# Substitutions in a minibinder against a DUF433 domain-containing protein

The starting design is a helical minibinder of 63 residues, set against a DUF433 domain-containing protein from Planctomycetia.

Target sequence: MTEATPEYVTQTSEGACRIAGTRVSLDSIVHAYWDGRMPEAIAADFPTLSVEQVHGAIAFYLRNKAQIDRHIREQKTRWQSLQRESTDKHGALLKRLRESSRQPTQE

Starting binder sequence: SGERLVNLFLAIQGFLEMKGLDEEFEKYVEENADTVTEESLEEEFKKIVSDDEYIEFKYYFSN

Here is the predicted structure of the unmutated complex.
């Protein structure tokens, strides 16, 4: 039986978790938490959040830690893969970017 | 250096591809390749993403 969504975190139809009533992603709070930031400092980074909402998000994370840890790790791996693909795909553009910064085109 | 500019482009483009928000940024860079700077890439990126996505990128993906 799926437990009712806590008032602090909601899930979009695509499965992304957000702080209820805001556009702040749970992933952003988790990253800050992993970095060792105190809840008050986290709330300062996100002006739309109260300290209570930050604590609620952290509690939700800890309740679902295995799933959320896996999700975030998979996103990092995917980002690295996309960077490699982009390097291959945009070769001509990358060459232009390198040349532009070395040889100003303004005459 | 031009490698710093390239590395910033690749980092942002990959992040945006993950979010499904990459088409506008790619077009901007292609159309402005001769004039973009690290600063202009950052400014365009900030127009596309939410504040929380920008913070996520700065803390987790850009370092």
């Amino acid at each position: 039986m799926t437990e009712a969504t806590p008032e602090y975190v909601t899930q979009t139809s695509e499965g992304a978790c957000r702080i209820a009533g805001t556009r702040v992603s749970l992933d952003s709070i988790v990253h800050a938490y992993w970095d060792g930031r105190m809840p008050e400092a986290i709330a300062a980074d996100f002006p739309t959040l109260s300290v209570e909402q930050v604590h609620g998000a952290i509690a939700f994370y800890l309740r679902n830690k295995a799933q959320i840890d896996r999700h975030i790790r998979e996103q990092k791996t995917r980002w690295q893969s996309l960077q490699r693909e982009s390097t291959d795909k945009h070769g001509a553009l990358l060459k232009r970017l390198r040349e532009s910064s070395r040889q100003p085109t303004q005459e | 250096s031009g490698e710093r500019l390239v590395n910033l482009f690749l980092a942002i483009q990959g992040f945006l591809e993950m979010k499904g928000l990459d088409e506008e940024f790619e077009k901007y860079v292609e159309e402005n390749a001769d004039t973009v700077t690290e600063e202009s890439l950052e400014e365009e990126f900030k127009k596309i993403v939410s504040d929380d996505e920008y913070i996520e990128f700065k803390y987790y993906f850009s370092n």

The binder's first two helices and the loop after them lie along a helical stretch of the target from Q75 to S101, which presents W79, H90, several leucines and the arginines R96 and R98. The binder's fourth helix reaches a second surface, around target V24, H31, D45 and F46. All structures and binding changes here are computational predictions, not measurements.

## D34Y

With D34Y on the binder, predicted affinity decreases relative to the starting design. In the loop after helix 2, binder D34 forms a salt bridge with target R96 and a backbone hydrogen bond to target S100. Tyrosine rests against R96 but makes neither bond. Although binder E56 gains contacts with target V24 and S25, they apparently cannot make up for the lost polar pairing. D34 stays.

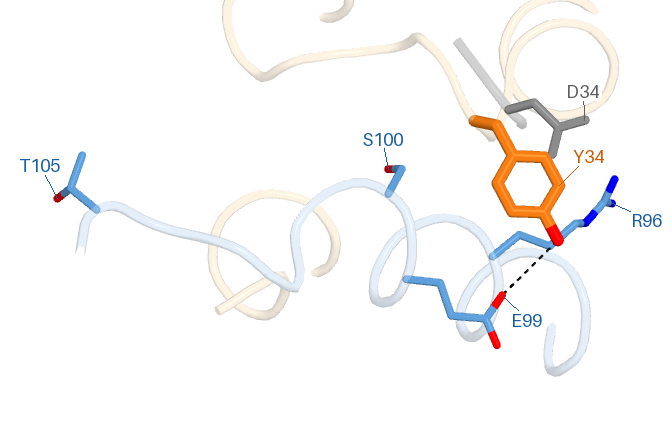
D34Y near target R96, E99, S100 and T105, with the old side chain in gray, the new one in orange and target residues in blue. In every panel, a dashed line is a polar contact in that particular model; the description keeps to bonds found in a majority of the models.

## A11S and G14W

The candidate carrying A11S and G14W is predicted to be a weaker binder than the starting design. Both positions are in helix 1, near target W79. Serine loses the backbone hydrogen bond that A11 makes to that residue. Tryptophan reaches target Q75, W79 and L82, where glycine offers almost nothing, but binder M18 loses its hold on Q75 and W79. The large ring may simply displace a useful neighbor, though the two substitutions cannot be judged separately. Neither is kept.

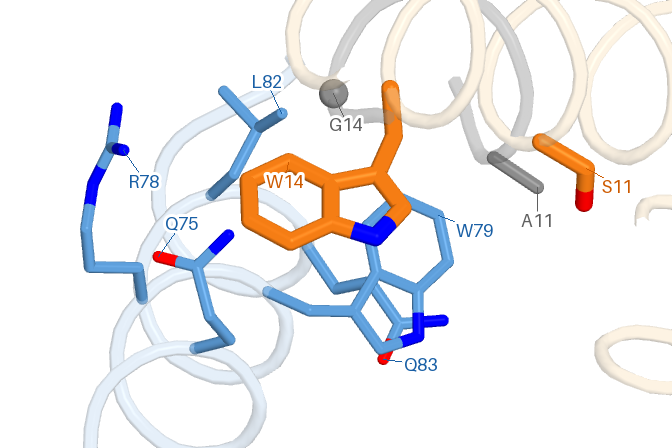
G14W and A11S with target Q75, R78, W79, L82 and Q83.

## Y59W

Y59W improves modelled target engagement relative to the starting design. In helix 4, the tyrosine lies against target D45. Tryptophan instead settles against target H31 and W34 and forms a hydrogen bond to target D35. Its indole plausibly suits this site by offering both a broad face for aromatic neighbors and an NH donor for a carboxylate. Contacts around target W79 also shift, with binder A11 and Y60 drawing closer and F61 easing away. This candidate becomes the best design so far.

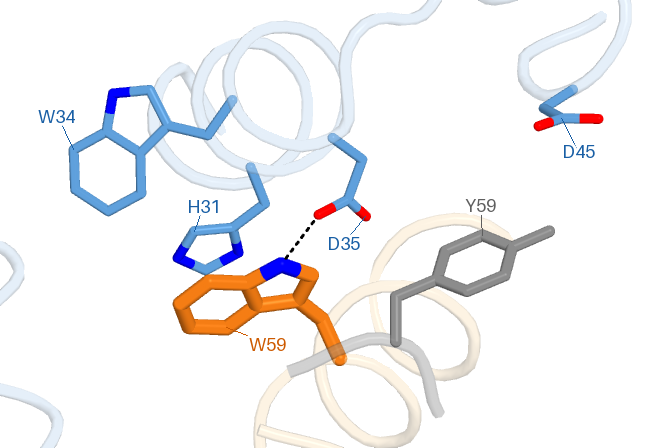
Y59W with target H31, W34, D35 and D45.

## E26Q

With E26Q, computed affinity roughly matches that of the best design so far. Binder E26, in helix 2, touches target H90 and hydrogen-bonds to it. Glutamine, similar in shape but neutral, keeps the contact without the bond, which suggests that the bond adds little. E26 is retained.

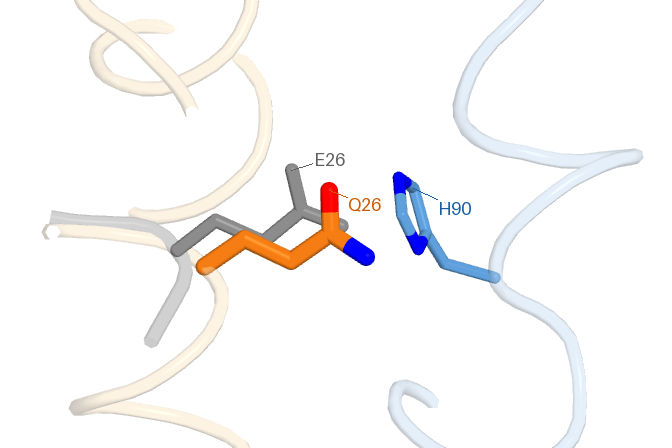
E26Q beside target H90.

## L5A and F9L

Combining L5A and F9L gives a far weaker predicted binder than the best design so far. In helix 1, binder F9 nestles among target H90, L93, L94 and L97, whereas leucine only grazes the target leucines. Alanine at position 5 still reaches target L97, and farther along the helix binder L10, A11 and M18 lose contacts. Poor filling of the hydrophobic patch around position 9 is a likely cause, although the smaller residue at position 5 may contribute. Both substitutions are discarded.

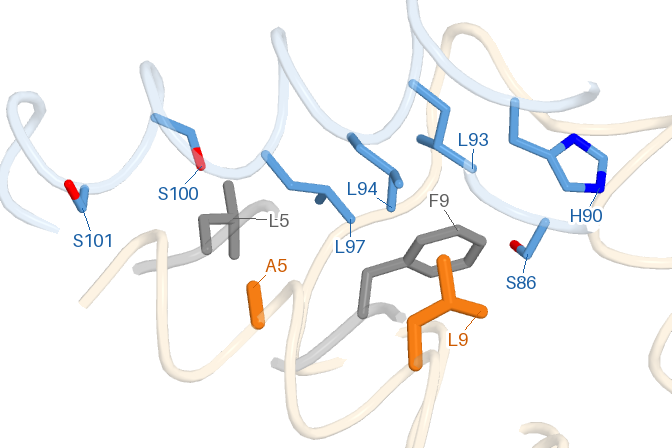
F9L and L5A with target S86, H90, L93, L94, L97, S100 and S101.

## A33Y

A33Y leaves predicted engagement comparable to that of the best design so far. At this binder loop position, alanine and tyrosine both touch target R96 and make a backbone hydrogen bond to target S100. The ring is accommodated but finds no new partner, and it is not carried forward.

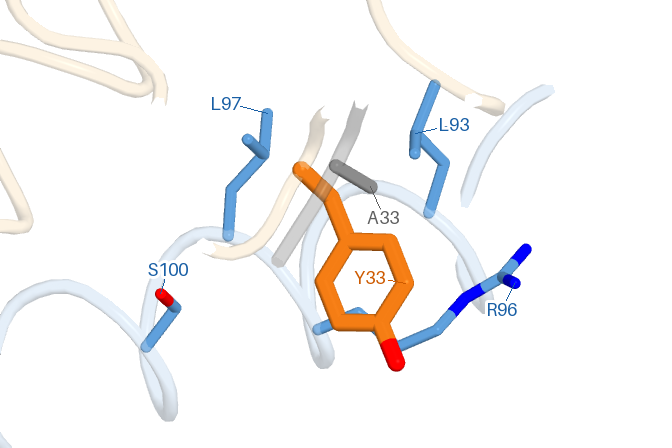
A33Y with target L93, R96, L97 and S100.

## E30D

With E30D, expected affinity is about level with the best design so far. Shortening this helix 2 side chain gives up contact with target L93 and creates a salt bridge with target R96, while the backbone hydrogen bond to R96 persists. Binder Y60 also loses contact with target H31. The gain and losses may cancel, and E30 stays.

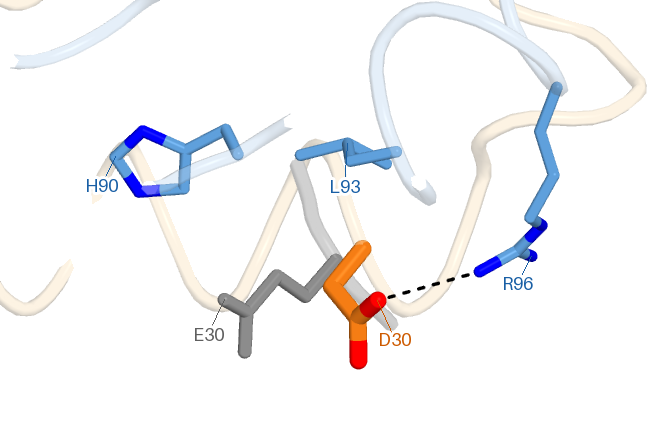
E30D with target H90, L93 and R96.

## F15Y

As a variant of the best design so far, F15Y is predicted to bind about equally well. Either ring at this helix 1 position only brushes target W79, so the added hydroxyl seems to have little to act on. Elsewhere, binder E17 gains contact with target L82 and binder L10 loses contact with target Q83. F15 is retained.

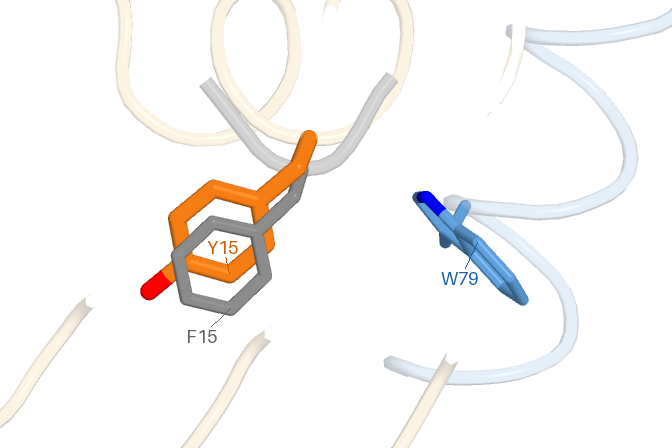
F15Y near target W79.

## A11N

A11N reduces modelled engagement relative to the best design so far. Binder A11 sits snugly against target W79 and makes a backbone hydrogen bond to it. Asparagine trades these for a hydrogen bond to target Q83. Binder K19 and D52 find new partners, but binder W59 loses its contacts with target H31 and W34. A larger, polar residue here appears to disturb how the binder seats on both surfaces, so alanine stays.

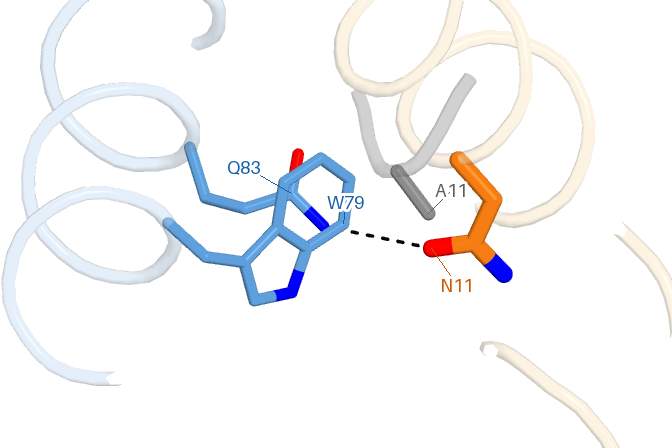
A11N with target W79 and Q83.

## F9S and E56L

With F9S and E56L together, predicted affinity falls below that of the best design so far. Serine abandons nearly all of the patch that binder F9 covers, keeping only a faint contact with target L97. In helix 4, leucine removes a negative charge close to target D27 and lies against D27 and H31, at the cost of a hydrogen bond to target S28. Losing the ring probably outweighs any electrostatic relief, but neither substitution is tested alone. Neither is kept.

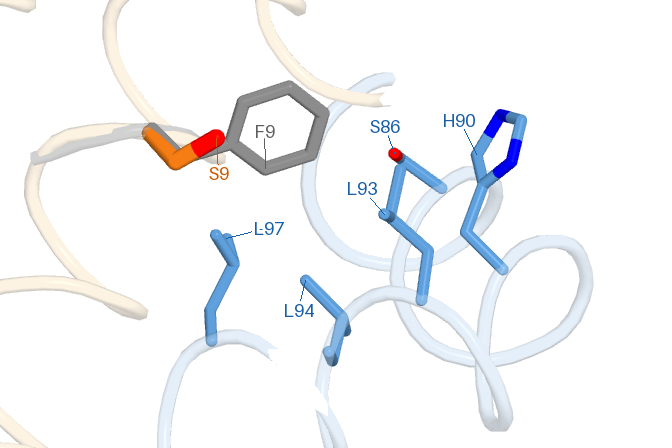
F9S with target S86, H90, L93, L94 and L97.

## F9Y

The F9Y candidate is computed to be about as effective a binder as the best design so far. Tyrosine loses contact with target H90 but still covers target L93, L94 and L97. This suggests that what counts at position 9 is an aromatic ring spanning the leucines. The hydroxyl brings no evident benefit, and F9 remains.

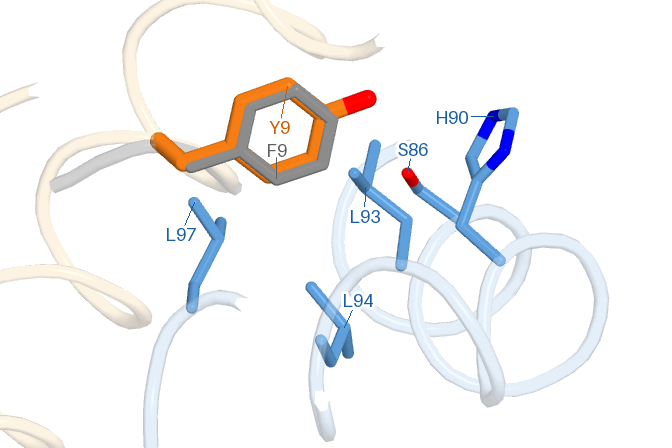
F9Y with target S86, H90, L93, L94 and L97.

## E17Y

E17Y lowers predicted engagement relative to the best design so far. In that design, binder E17 in helix 1 only skims target L82 and K89. Tyrosine makes fuller contact with L82, and binder M18 gains contact with target Q75, so the contacts do not explain the decline. One possibility is that a negative charge is useful near target K89. E17 stays.

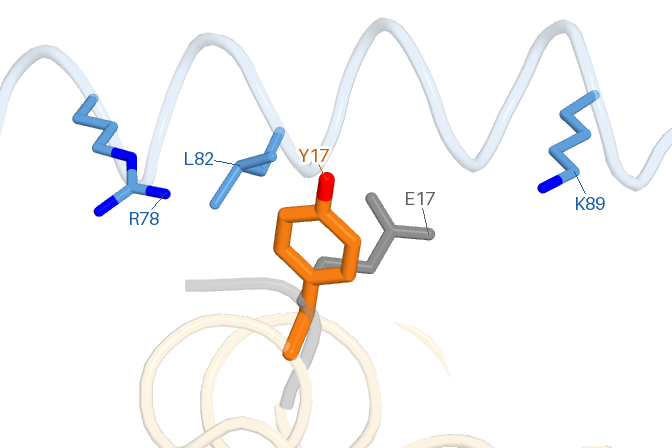
E17Y with target R78, L82 and K89.

## F9P

With F9P, predicted affinity drops far below that of the best design so far. The candidate cannot be placed reliably on the target, so its contacts are unknown. Proline removes the ring that covers the target's leucine patch, and because it lacks a backbone NH, it may also distort helix 1. The substitution is discarded.

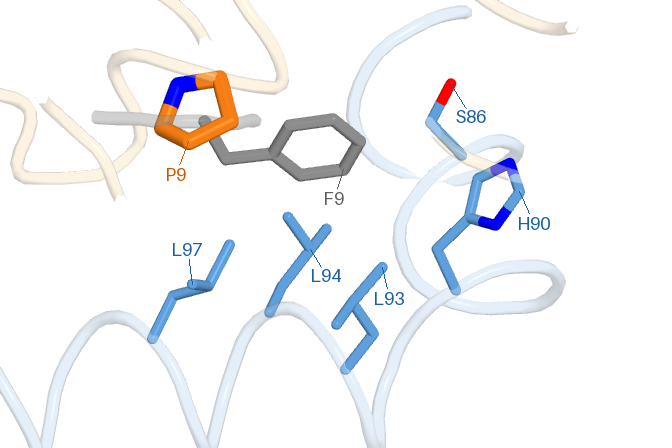
F9P with target S86, H90, L93, L94 and L97.

## A33V and F61I

Together, A33V and F61I give a stronger predicted binder than the best design so far. Valine in the loop keeps alanine's interactions with target R96 and S100 and also reaches target L93 and L97. Its compact, branched shape seems to fit where tyrosine found nothing new. In helix 4, isoleucine rests against target W79, which F61 scarcely reaches once Y59W is present. Either or both of these hydrophobic gains could be responsible, and both substitutions are carried forward.

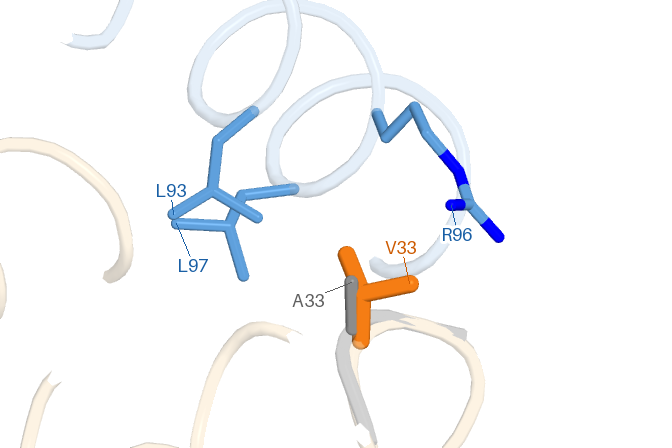
A33V with target L93, R96 and L97.

## L10V

L10V leaves computed engagement close to that of the best design so far. The shorter side chain in helix 1 still meets target S86 and L94, which may be why little changes. Nearby, binder Q13 and E17 gain contact with target H90 and L82 respectively, although E17 also approaches the like-charged target E85. L10 is retained.

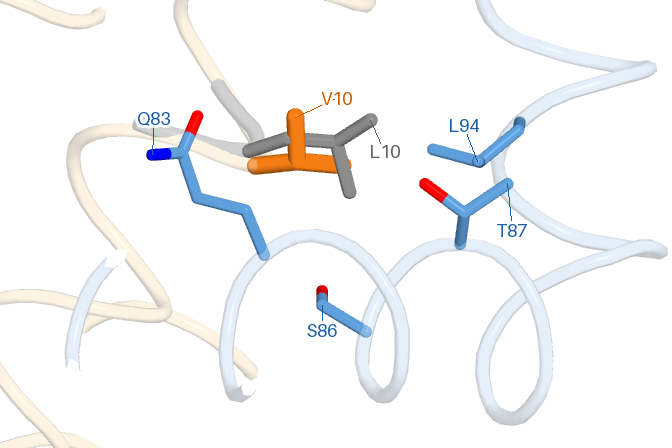
L10V with target Q83, S86, T87 and L94.

## I55R

With I55R, predicted affinity increases relative to the best design so far. Binder I55, in helix 4, lies against target D45 and F46. Arginine preserves the contact with F46 and hydrogen-bonds to the backbone of D45, a combination that suits its long aliphatic stem and polar tip. Elsewhere, binder E17 gains a salt bridge with target K89, and binder D52 exchanges contact with target F46 for hydrogen bonds to target S25 and S28. The benefit may therefore extend beyond position 55. I55R is kept.

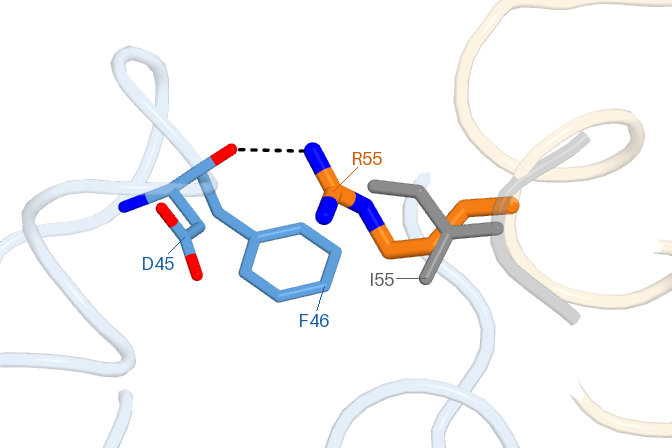
I55R with target D45 and F46.

## E56Q

As a variant of the best design so far, E56Q is predicted to bind more strongly. Binder E56 holds a negative charge close to target D27. Neutral glutamine makes only glancing contact with target S25, S28 and H31, and binder D52 loses a hydrogen bond to target S25. With no new bond formed, relief of charge repulsion is the likeliest explanation. E56L also removed this charge, but the accompanying F9S could have masked any benefit. E56Q is kept.

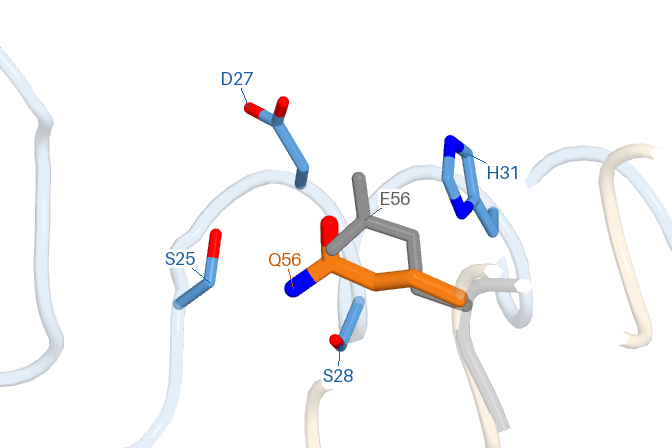
E56Q with target S25, D27, S28 and H31.

## The design with A33V, I55R, E56Q, Y59W and F61I

The best design overall carries these five substitutions. It is predicted to bind far better than the starting design, and its interface is modelled with confidence.

Final binder sequence: SGERLVNLFLAIQGFLEMKGLDEEFEKYVEENVDTVTEESLEEEFKKIVSDDEYRQFKWYISN

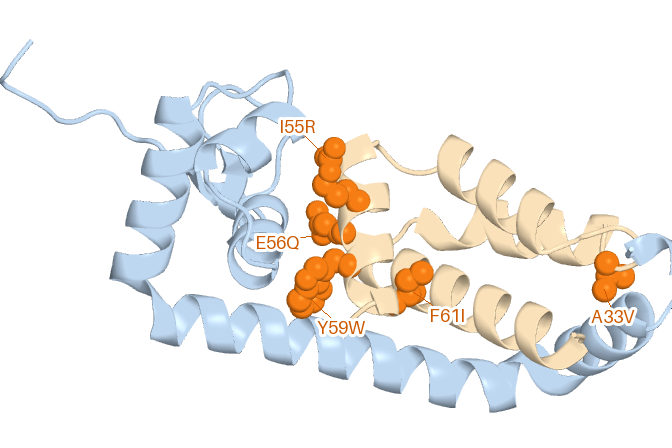
The whole final complex, with the target in pale blue, the binder in pale orange and the side chains that differ from the start as orange spheres.

## What this target wants from a binder

Along the target's leucine-rich stretch, the predictions favor an aromatic ring at binder position 9, either phenylalanine or tyrosine, to cover target L93, L94 and L97. They also favor alanine at position 11 against target W79, aspartate at 34 beside target R96, and glutamate over tyrosine at 17, near target K89. Branched hydrophobic residues at binder positions 33 and 61 are favored as a pair, while positions 10, 15, 26 and 30 tolerate conservative changes.

On the second surface, the predictions favor tryptophan at binder position 59 for target H31, W34 and D35, arginine at 55 for target D45 and F46, and neutral glutamine at 56. They argue against a negative charge beside target D27, proline or probably any smaller nonaromatic residue at binder position 9, and added bulk near target W79 that wins a new contact at the expense of existing ones.